Shaping a minibinder against a Catenibacterium methyltransferase

A tyrosine, with its broad ring and hydrogen-bonding tip, sits at the end of a helix in our target, the methylated-DNA--[protein]-cysteine S-methyltransferase of Catenibacterium. Facing it is a helical minibinder of 71 residues. Every structure and every verdict on binding here comes from computation rather than measurement.

The target sequence: MEYIKKYQSPIGNITMASDGESLIGLWFEDDKYYADILKEPVEQDLPVFDQTIAWLNLYFDGIVPNFCPPIKMQGTPFQRMIWTIIQHIPYGETITYGDIAKAIAKYGNKKEMSAQAVGGAIGHNHIALIIPSHRVIGSKGNLKGYASGVEKKKKLLLFEKASVINSSMRIDTRLA

The starting binder: SKEAREEVAALPAEILKNPKRTQKEIIQLLKEEKAKSTDPEVKALLQDLIDKSEEQNPNEARIILILFIMQ

Folding the sequences together gives this model.
């Protein structure tokens, strides 16, 4: 059974989805692949949605959540590898598609890995924000793309940077 | 072996907890663990991680560790 719940964020409406126990989807409504894994979802309250809402409330308050709702990555083995890698990108930081491609090639003793294949997997992320695909960028600061559009990606990145700066300034002011 | 990989994986997992670690710090921690071990299989796995990480930037080195843990 597939369940959904809506969430109103400062930068657009979000739909969350679950199989009853784990979060399987989190999309802005303008996401290119919005709800593509769902067939006949039913709107219903669930404990996992309460946890996801708590996470989203903290995130949009500029606070890094110290917990994660239970998630289930639905994809190919390659997609899940990429999504697991990007889960490790810290709040307010970025890595490049090239960083990922080079590391995978080196780990597998290959000359190269397709950055296009990496980008394809990142673009099919089903769980926005929690799997932070917006934190992967091109070289020289080029944002490249995002499932909900480059403008939203820019807003998310600027928001995270501002939150880190504001937290550091408050801490520095109190210590001074 | 599976047992050796699981033993080694504890160090990458601990390293990844601090996202501010430099590439040099990552390599140093791997070398220190290699020096402590008497198991040739563990030493070989750690040397492979060292070799793969030495010519990478910190982001690439961290991704190498993630990939090792996932195997």
């Amino acid at each position: 059974m597939e369940y959904i719940k809506k969430y109103q964020s400062p930068i657009g409406n979000i739909t969350m989805a679950s199989d009853g126990e784990s979060l399987i989807g989190l999309w802005f409504e303008d996401d290119k692949y919005y709800a593509d894994i769902l067939k006949e979802p039913v709107e219903q309250d669930l404990p996992v949605f309460d946890q996801t809402i708590a996470w989203l409330n903290l995130y949009f308050d500029g606070i890094v959540p110290n917990f994660c709702p239970p998630i289930k990555m639905q994809g190919t083995p390659f997609q899940r590898m990429i999504w697991t890698i990007i889960q490790h990108i810290p709040y307010g930081e970025t890595i490049t598609y090239g960083d990922i491609a080079k590391a995978i090639a080196k780990y597998g003793n290959k000359k190269e890995m397709s950055a296009q294949a990496v980008g394809g997997a990142i673009g099919h992320n089903h769980i926005a924000l929690i799997i932070p695909s917006h934190r992967v960028i091109g070289s020289k600061g080029n944002l490249k793309g995002y499932a909900s559009g480059v403008e939203k990606k820019k807003k998310l990145l600027l928001f995270e940077k501002a939150s880190v700066i504001n937290s550091s300034m408050r801490i520095d002011t109190r210590l001074a | 072996s599976k047992e050796a990989r699981e033993e080694v994986a504890a160090l990458p997992a601990e390293i990844l907890k601090n996202p501010k670690r430099t590439q040099k710090e990552i390599i140093q921690l791997l070398k220190e663990e290699k020096a402590k071990s008497t198991d040739p299989e563990v030493k070989a796995l750690l040397q492979d991680l060292i070799d793969k990480s030495e010519e990478q930037n910190p982001n690439e080195a961290r991704i190498i560790l993630i990939l090792f843990i996932m195997q």

That tyrosine is Y107. The binder's fourth helix lays I63, I66, L67 and M70 across a patch that includes the target's M81, I85 and I100, with D99, K102 and K106 nearby. Below, residues numbered up to 71 are the binder's, and higher numbers are the target's. Each design is made from the best so far, called the reference, and compared with it.

P12 in the first helix and E55 in the loop before the fourth make no steady contact with the target. Does P12->L + E55->D give a stronger predicted partner? Yes, and it becomes the reference. Neither new residue holds a contact either, though Q56 now rests on K106 and I64 leaves Y107. The contacts offer no clear explanation.

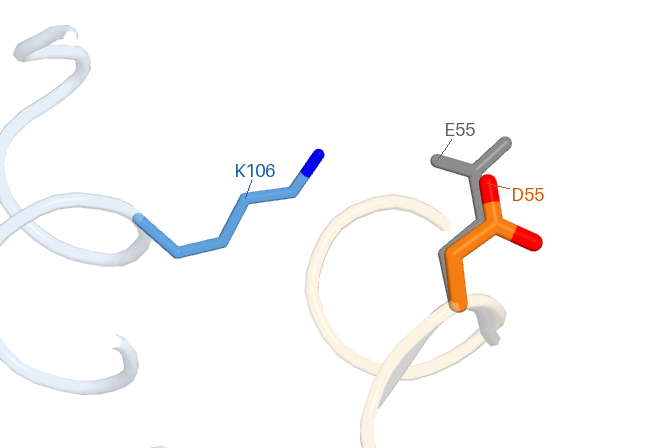
E55->D near target K106, with the old side chain gray, the new one orange and the target's residue blue. These views use one predicted model apiece and draw its polar contacts as dashes; the text goes by what most predictions agree on, which may be fewer bonds.

N57 hydrogen-bonds to D99, while E60 lies against K102 and the like-charged D99. Would N57->I + E60->R mature affinity? No, predicted affinity erodes sharply. The pose shifts, I57 touches D99 without bonding, and R60 finds no steady partner. Isoleucine cannot donate a side-chain hydrogen bond, and an arginine that might suit D99 may be repelled by K102.

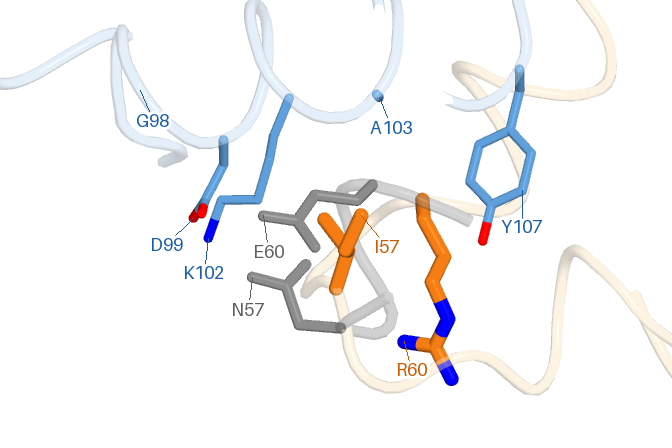
N57->I + E60->R with target D99, K102 and A103.

I63 nestles among I85, D99, I100 and A103, and F68 leans on Y107. Is there any binding penalty from I63->L + F68->L? Yes, a large predicted one, and no convincing bound arrangement emerges. Leucine branches differently from isoleucine and may fit that hollow poorly, but the loss of the F68 ring could also matter.

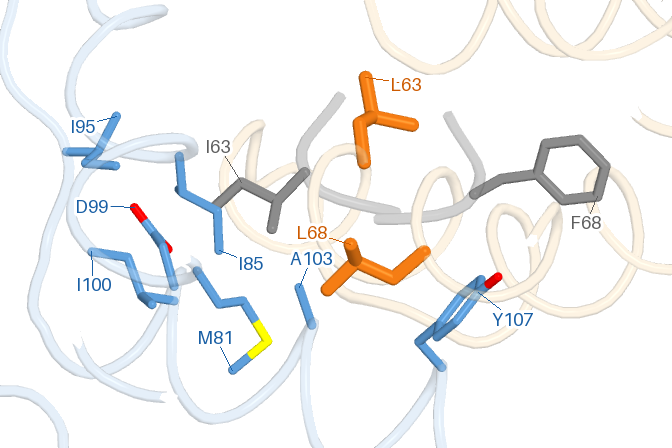
I63->L + F68->L laid onto the earlier design's pose, with target I85, I100, A103 and Y107.

Q28, in the second helix, is clear of the target; N59 rests on I95 and hydrogen-bonds to D99. How does Q28->E + N59->T stack up against the reference? Far behind in predicted binding. E28 touches nothing, T59 keeps only I95, and both N57 and E60 lose their hold on D99. Threonine may be too short to support this polar cluster.

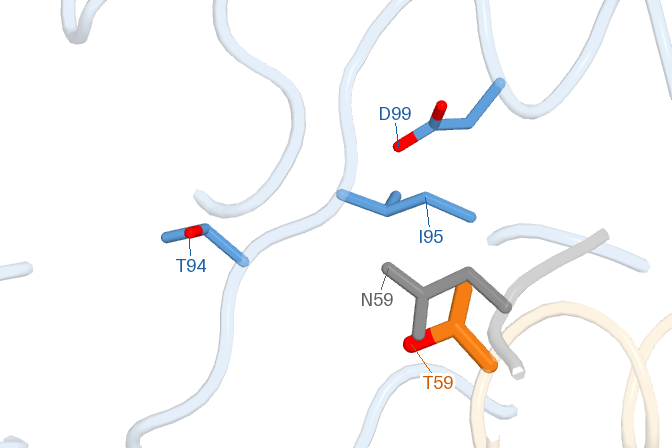
N59->T with target T94, I95 and D99.

K52, in the third helix, lies along K106 and Y107, and E60 still sits against D99 and K102. Does the target get a stronger partner from K52->S + E60->D? No, a much weaker one is predicted. S52 retains only Y107 and D60 has no steady contact, although D55 gains a salt bridge to K106. Both replacements are shorter, so lost reach is a plausible cause.

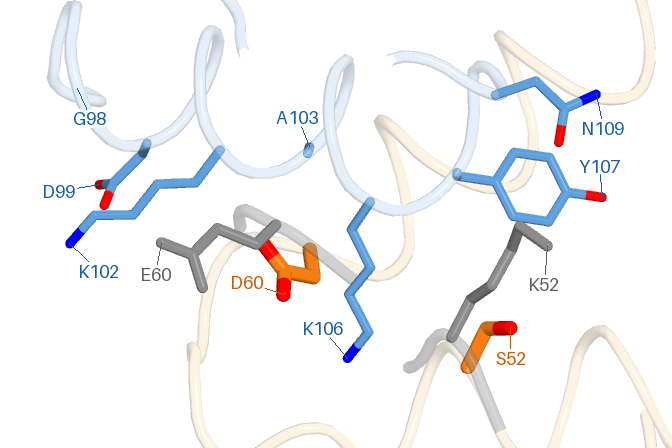
K52->S + E60->D with target D99, K102, K106 and Y107.

D48 in the third helix has no target contact, while E60 holds its negative charge close to D99. Would D48->E + E60->T count as affinity maturation? Yes, modelled affinity rises, and this is the new reference. E48 stays clear and T60 only grazes K106. The backbones of K52 and E54 now hydrogen-bond to K106, and K52 also bonds to the Y107 backbone, while N59 loses its bond to D99. Relief of charge repulsion probably helps, though the edits are not separated.

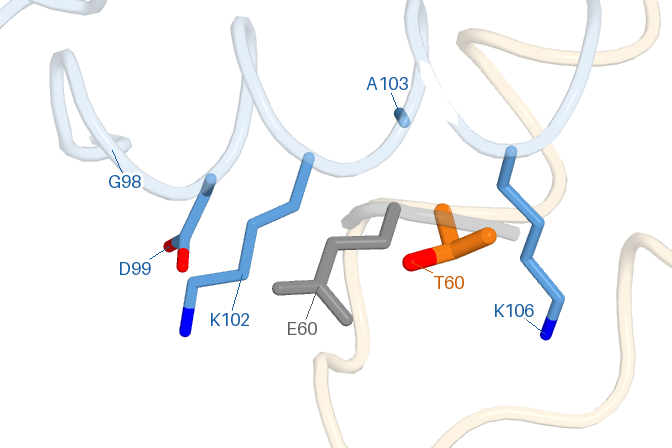
E60->T with target D99, K102 and K106.

E54 bonds to K106 through its backbone, and N57 now simply rests on D99. Does E54->F + N57->Y carry a binding penalty? Yes, the prediction is weaker. F54 keeps the backbone bond, Y57 lies on K102 instead of D99, and N59 regains its bond to D99. As with isoleucine earlier, a less polar residue at 57 may suit this charged edge poorly.

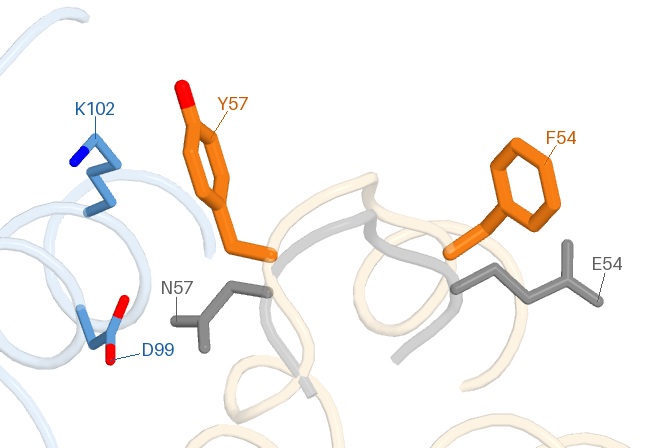
E54->F + N57->Y with target D99 and K102.

K52 has hydrogen bonds with K106 and the Y107 backbone, and R62 rests on H88. Where does K52->F + R62->S stand against the reference? Far behind it in computed binding. Neither new residue keeps a contact, and the E54 bond to K106 goes too. Phenylalanine has no amine to offer the backbone carbonyls at the target helix's end, though losing R62 may share the blame.

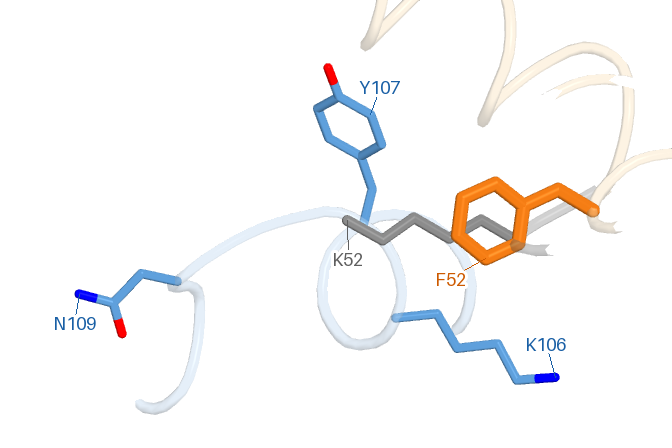
K52->F with target K106, Y107 and N109.

N59 sits on I95, and F68 just brushes Y107. Would N59->S + F68->L make a stronger partner? No, a far weaker one in the prediction. S59 bonds to E93 and L68 meets Y107, but the pose moves and K52 and E54 lose their hydrogen bonds. Serine may anchor the helix in a less favorable place; F68->L, however, has now appeared in two steep declines.

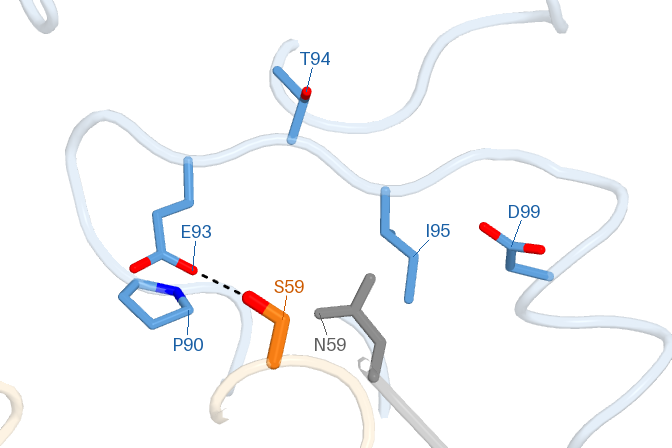
N59->S with target E93, I95 and D99.

K52 still bonds to K106 and Y107, with F68 at the fringe of the Y107 ring. Is K52->L + F68->Y affinity-maturing? No, expected affinity falls a long way. L52 lies on K106 and Y68 on Y107, and N59 and T60 gain bonds to D99. Yet the K52 and E54 hydrogen bonds vanish, along with a salt bridge that the reference makes between D55 and K106. Serine, phenylalanine and leucine all lack lysine's long reach to an amine, which may be what 52 needs.

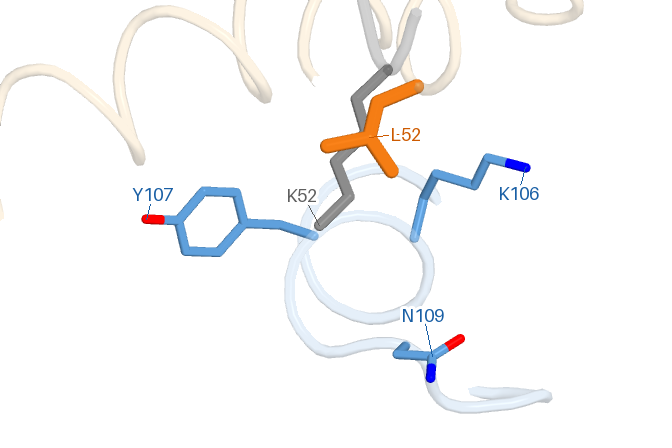
K52->L with target K106, Y107 and N109.

Q56 in the loop has no steady contact now, and T60 hardly reaches K106. Any penalty from Q56->M + T60->Q? None; the prediction shows a bonus, and this becomes the reference. M56 lies across K102 and K106, and Q60 meets K102 and hydrogen-bonds to D99. K52 now bonds to the K106 backbone and N109, while E54 loses its bond. Methionine plausibly suits the lysines' hydrocarbon stems, and glutamine offers glutamate's reach without its charge. Either or both may account for the gain.

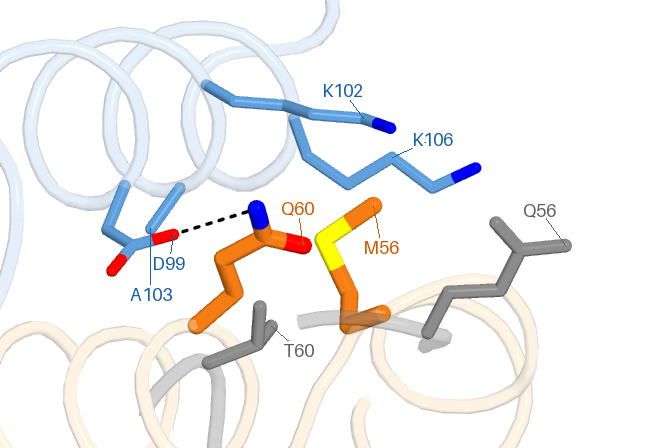
Q56->M + T60->Q with target D99, K102 and K106.

E6 and L11, in the first helix, make no steady target contact. How does E6->K + L11->F compare on binding? It is predicted to be roughly level, so the reference stays. Both replacements also remain off the interface, which probably explains the indifference.

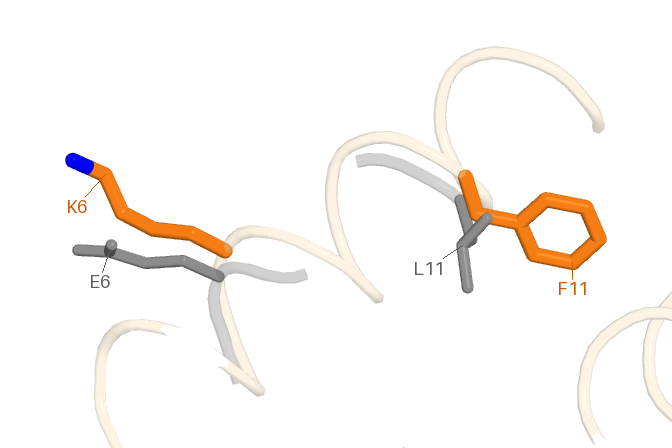
E6->K + L11->F, with no target residue close enough to draw.

D55 forms a salt bridge with K106, and Q60 bonds to D99. Does D55->E + Q60->E offer the target a stronger partner? No, the modelled partner is much weaker. E55 keeps the bridge, but E60 brings negative charge back beside D99 in place of the hydrogen bond, and M56 slips off K102. Repulsion is the likelier cause, since glutamine and glutamate are almost the same shape.

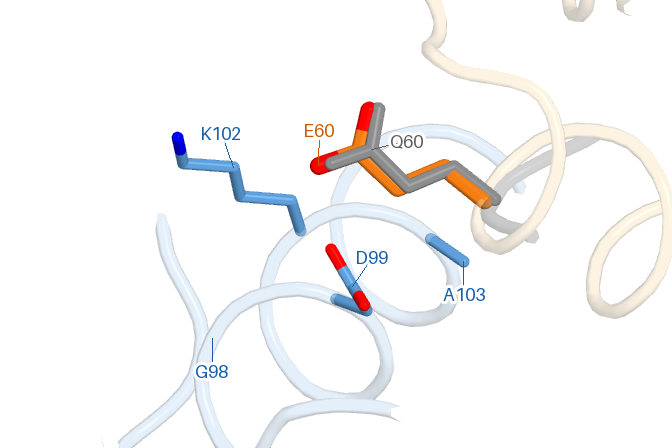
Q60->E with target D99, K102 and A103.

R5 in the first helix skims Y107, and the terminal Q71 rests against it. Would R5->E + Q71->E mature affinity? No, predicted affinity stays about flat, and the reference stands. E5 loses contact, while E71 adds a hydrogen bond to Y107. A bond at the rim may gain little over bonding to water.

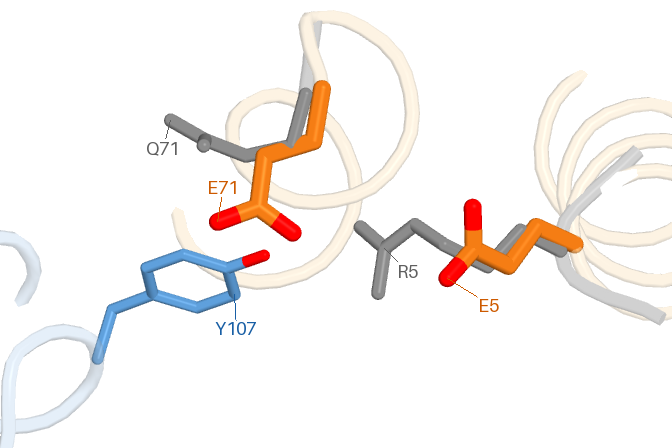
R5->E + Q71->E with target Y107.

D55 pairs with K106, and L67 fits among M81, I85, I104 and Y107. Is there a binding cost to D55->T + L67->F? Yes, a heavy one is predicted. T55 only grazes K106, F67 keeps M81 and Y107 but loses both isoleucines, and M56 leaves K102. The ring may be too bulky to seat deeply, and the lost salt bridge may add to the cost.

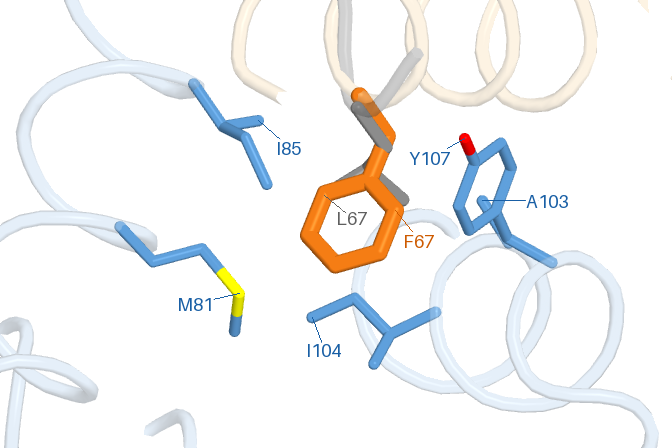
L67->F with target M81, I85, I104 and Y107.

The best design overall is therefore the one produced by Q56->M + T60->Q. Relative to the start it carries P12->L + D48->E + E55->D + Q56->M + E60->Q. It is predicted to bind far better, with a confidently modelled interface.

Its sequence: SKEAREEVAALLAEILKNPKRTQKEIIQLLKEEKAKSTDPEVKALLQELIDKSEDMNPNQARIILILFIMQ

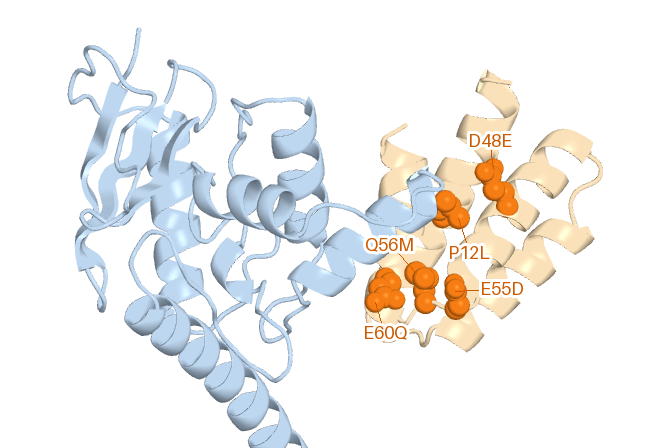
The whole final complex, with the target pale blue, the binder pale orange and the side chains that differ from the start as orange spheres.

So what does this target want? Every design changes two residues, so the lessons are inferences. The predictions favor a hydrophobic face of I63, I64, I66, L67 and M70 against the patch running from M81 and I85 to Y107, with isoleucine kept at 63, leucine at 67 and phenylalanine at 68. Around D99 they favor neutral hydrogen-bonding side chains: asparagine at 57 and 59, and glutamine at 60. At the end of the target helix they favor lysine at 52 for backbone hydrogen bonds, aspartate at 55 to pair with K106, and methionine at 56 across the two lysines.

They argue against either charge at 60, short hydroxyl side chains at 59, bulky nonpolar or aromatic ones at 57, an aromatic ring at 67, and giving up the lysine at 52. Positions 5, 6, 11 and 71 appear more forgiving.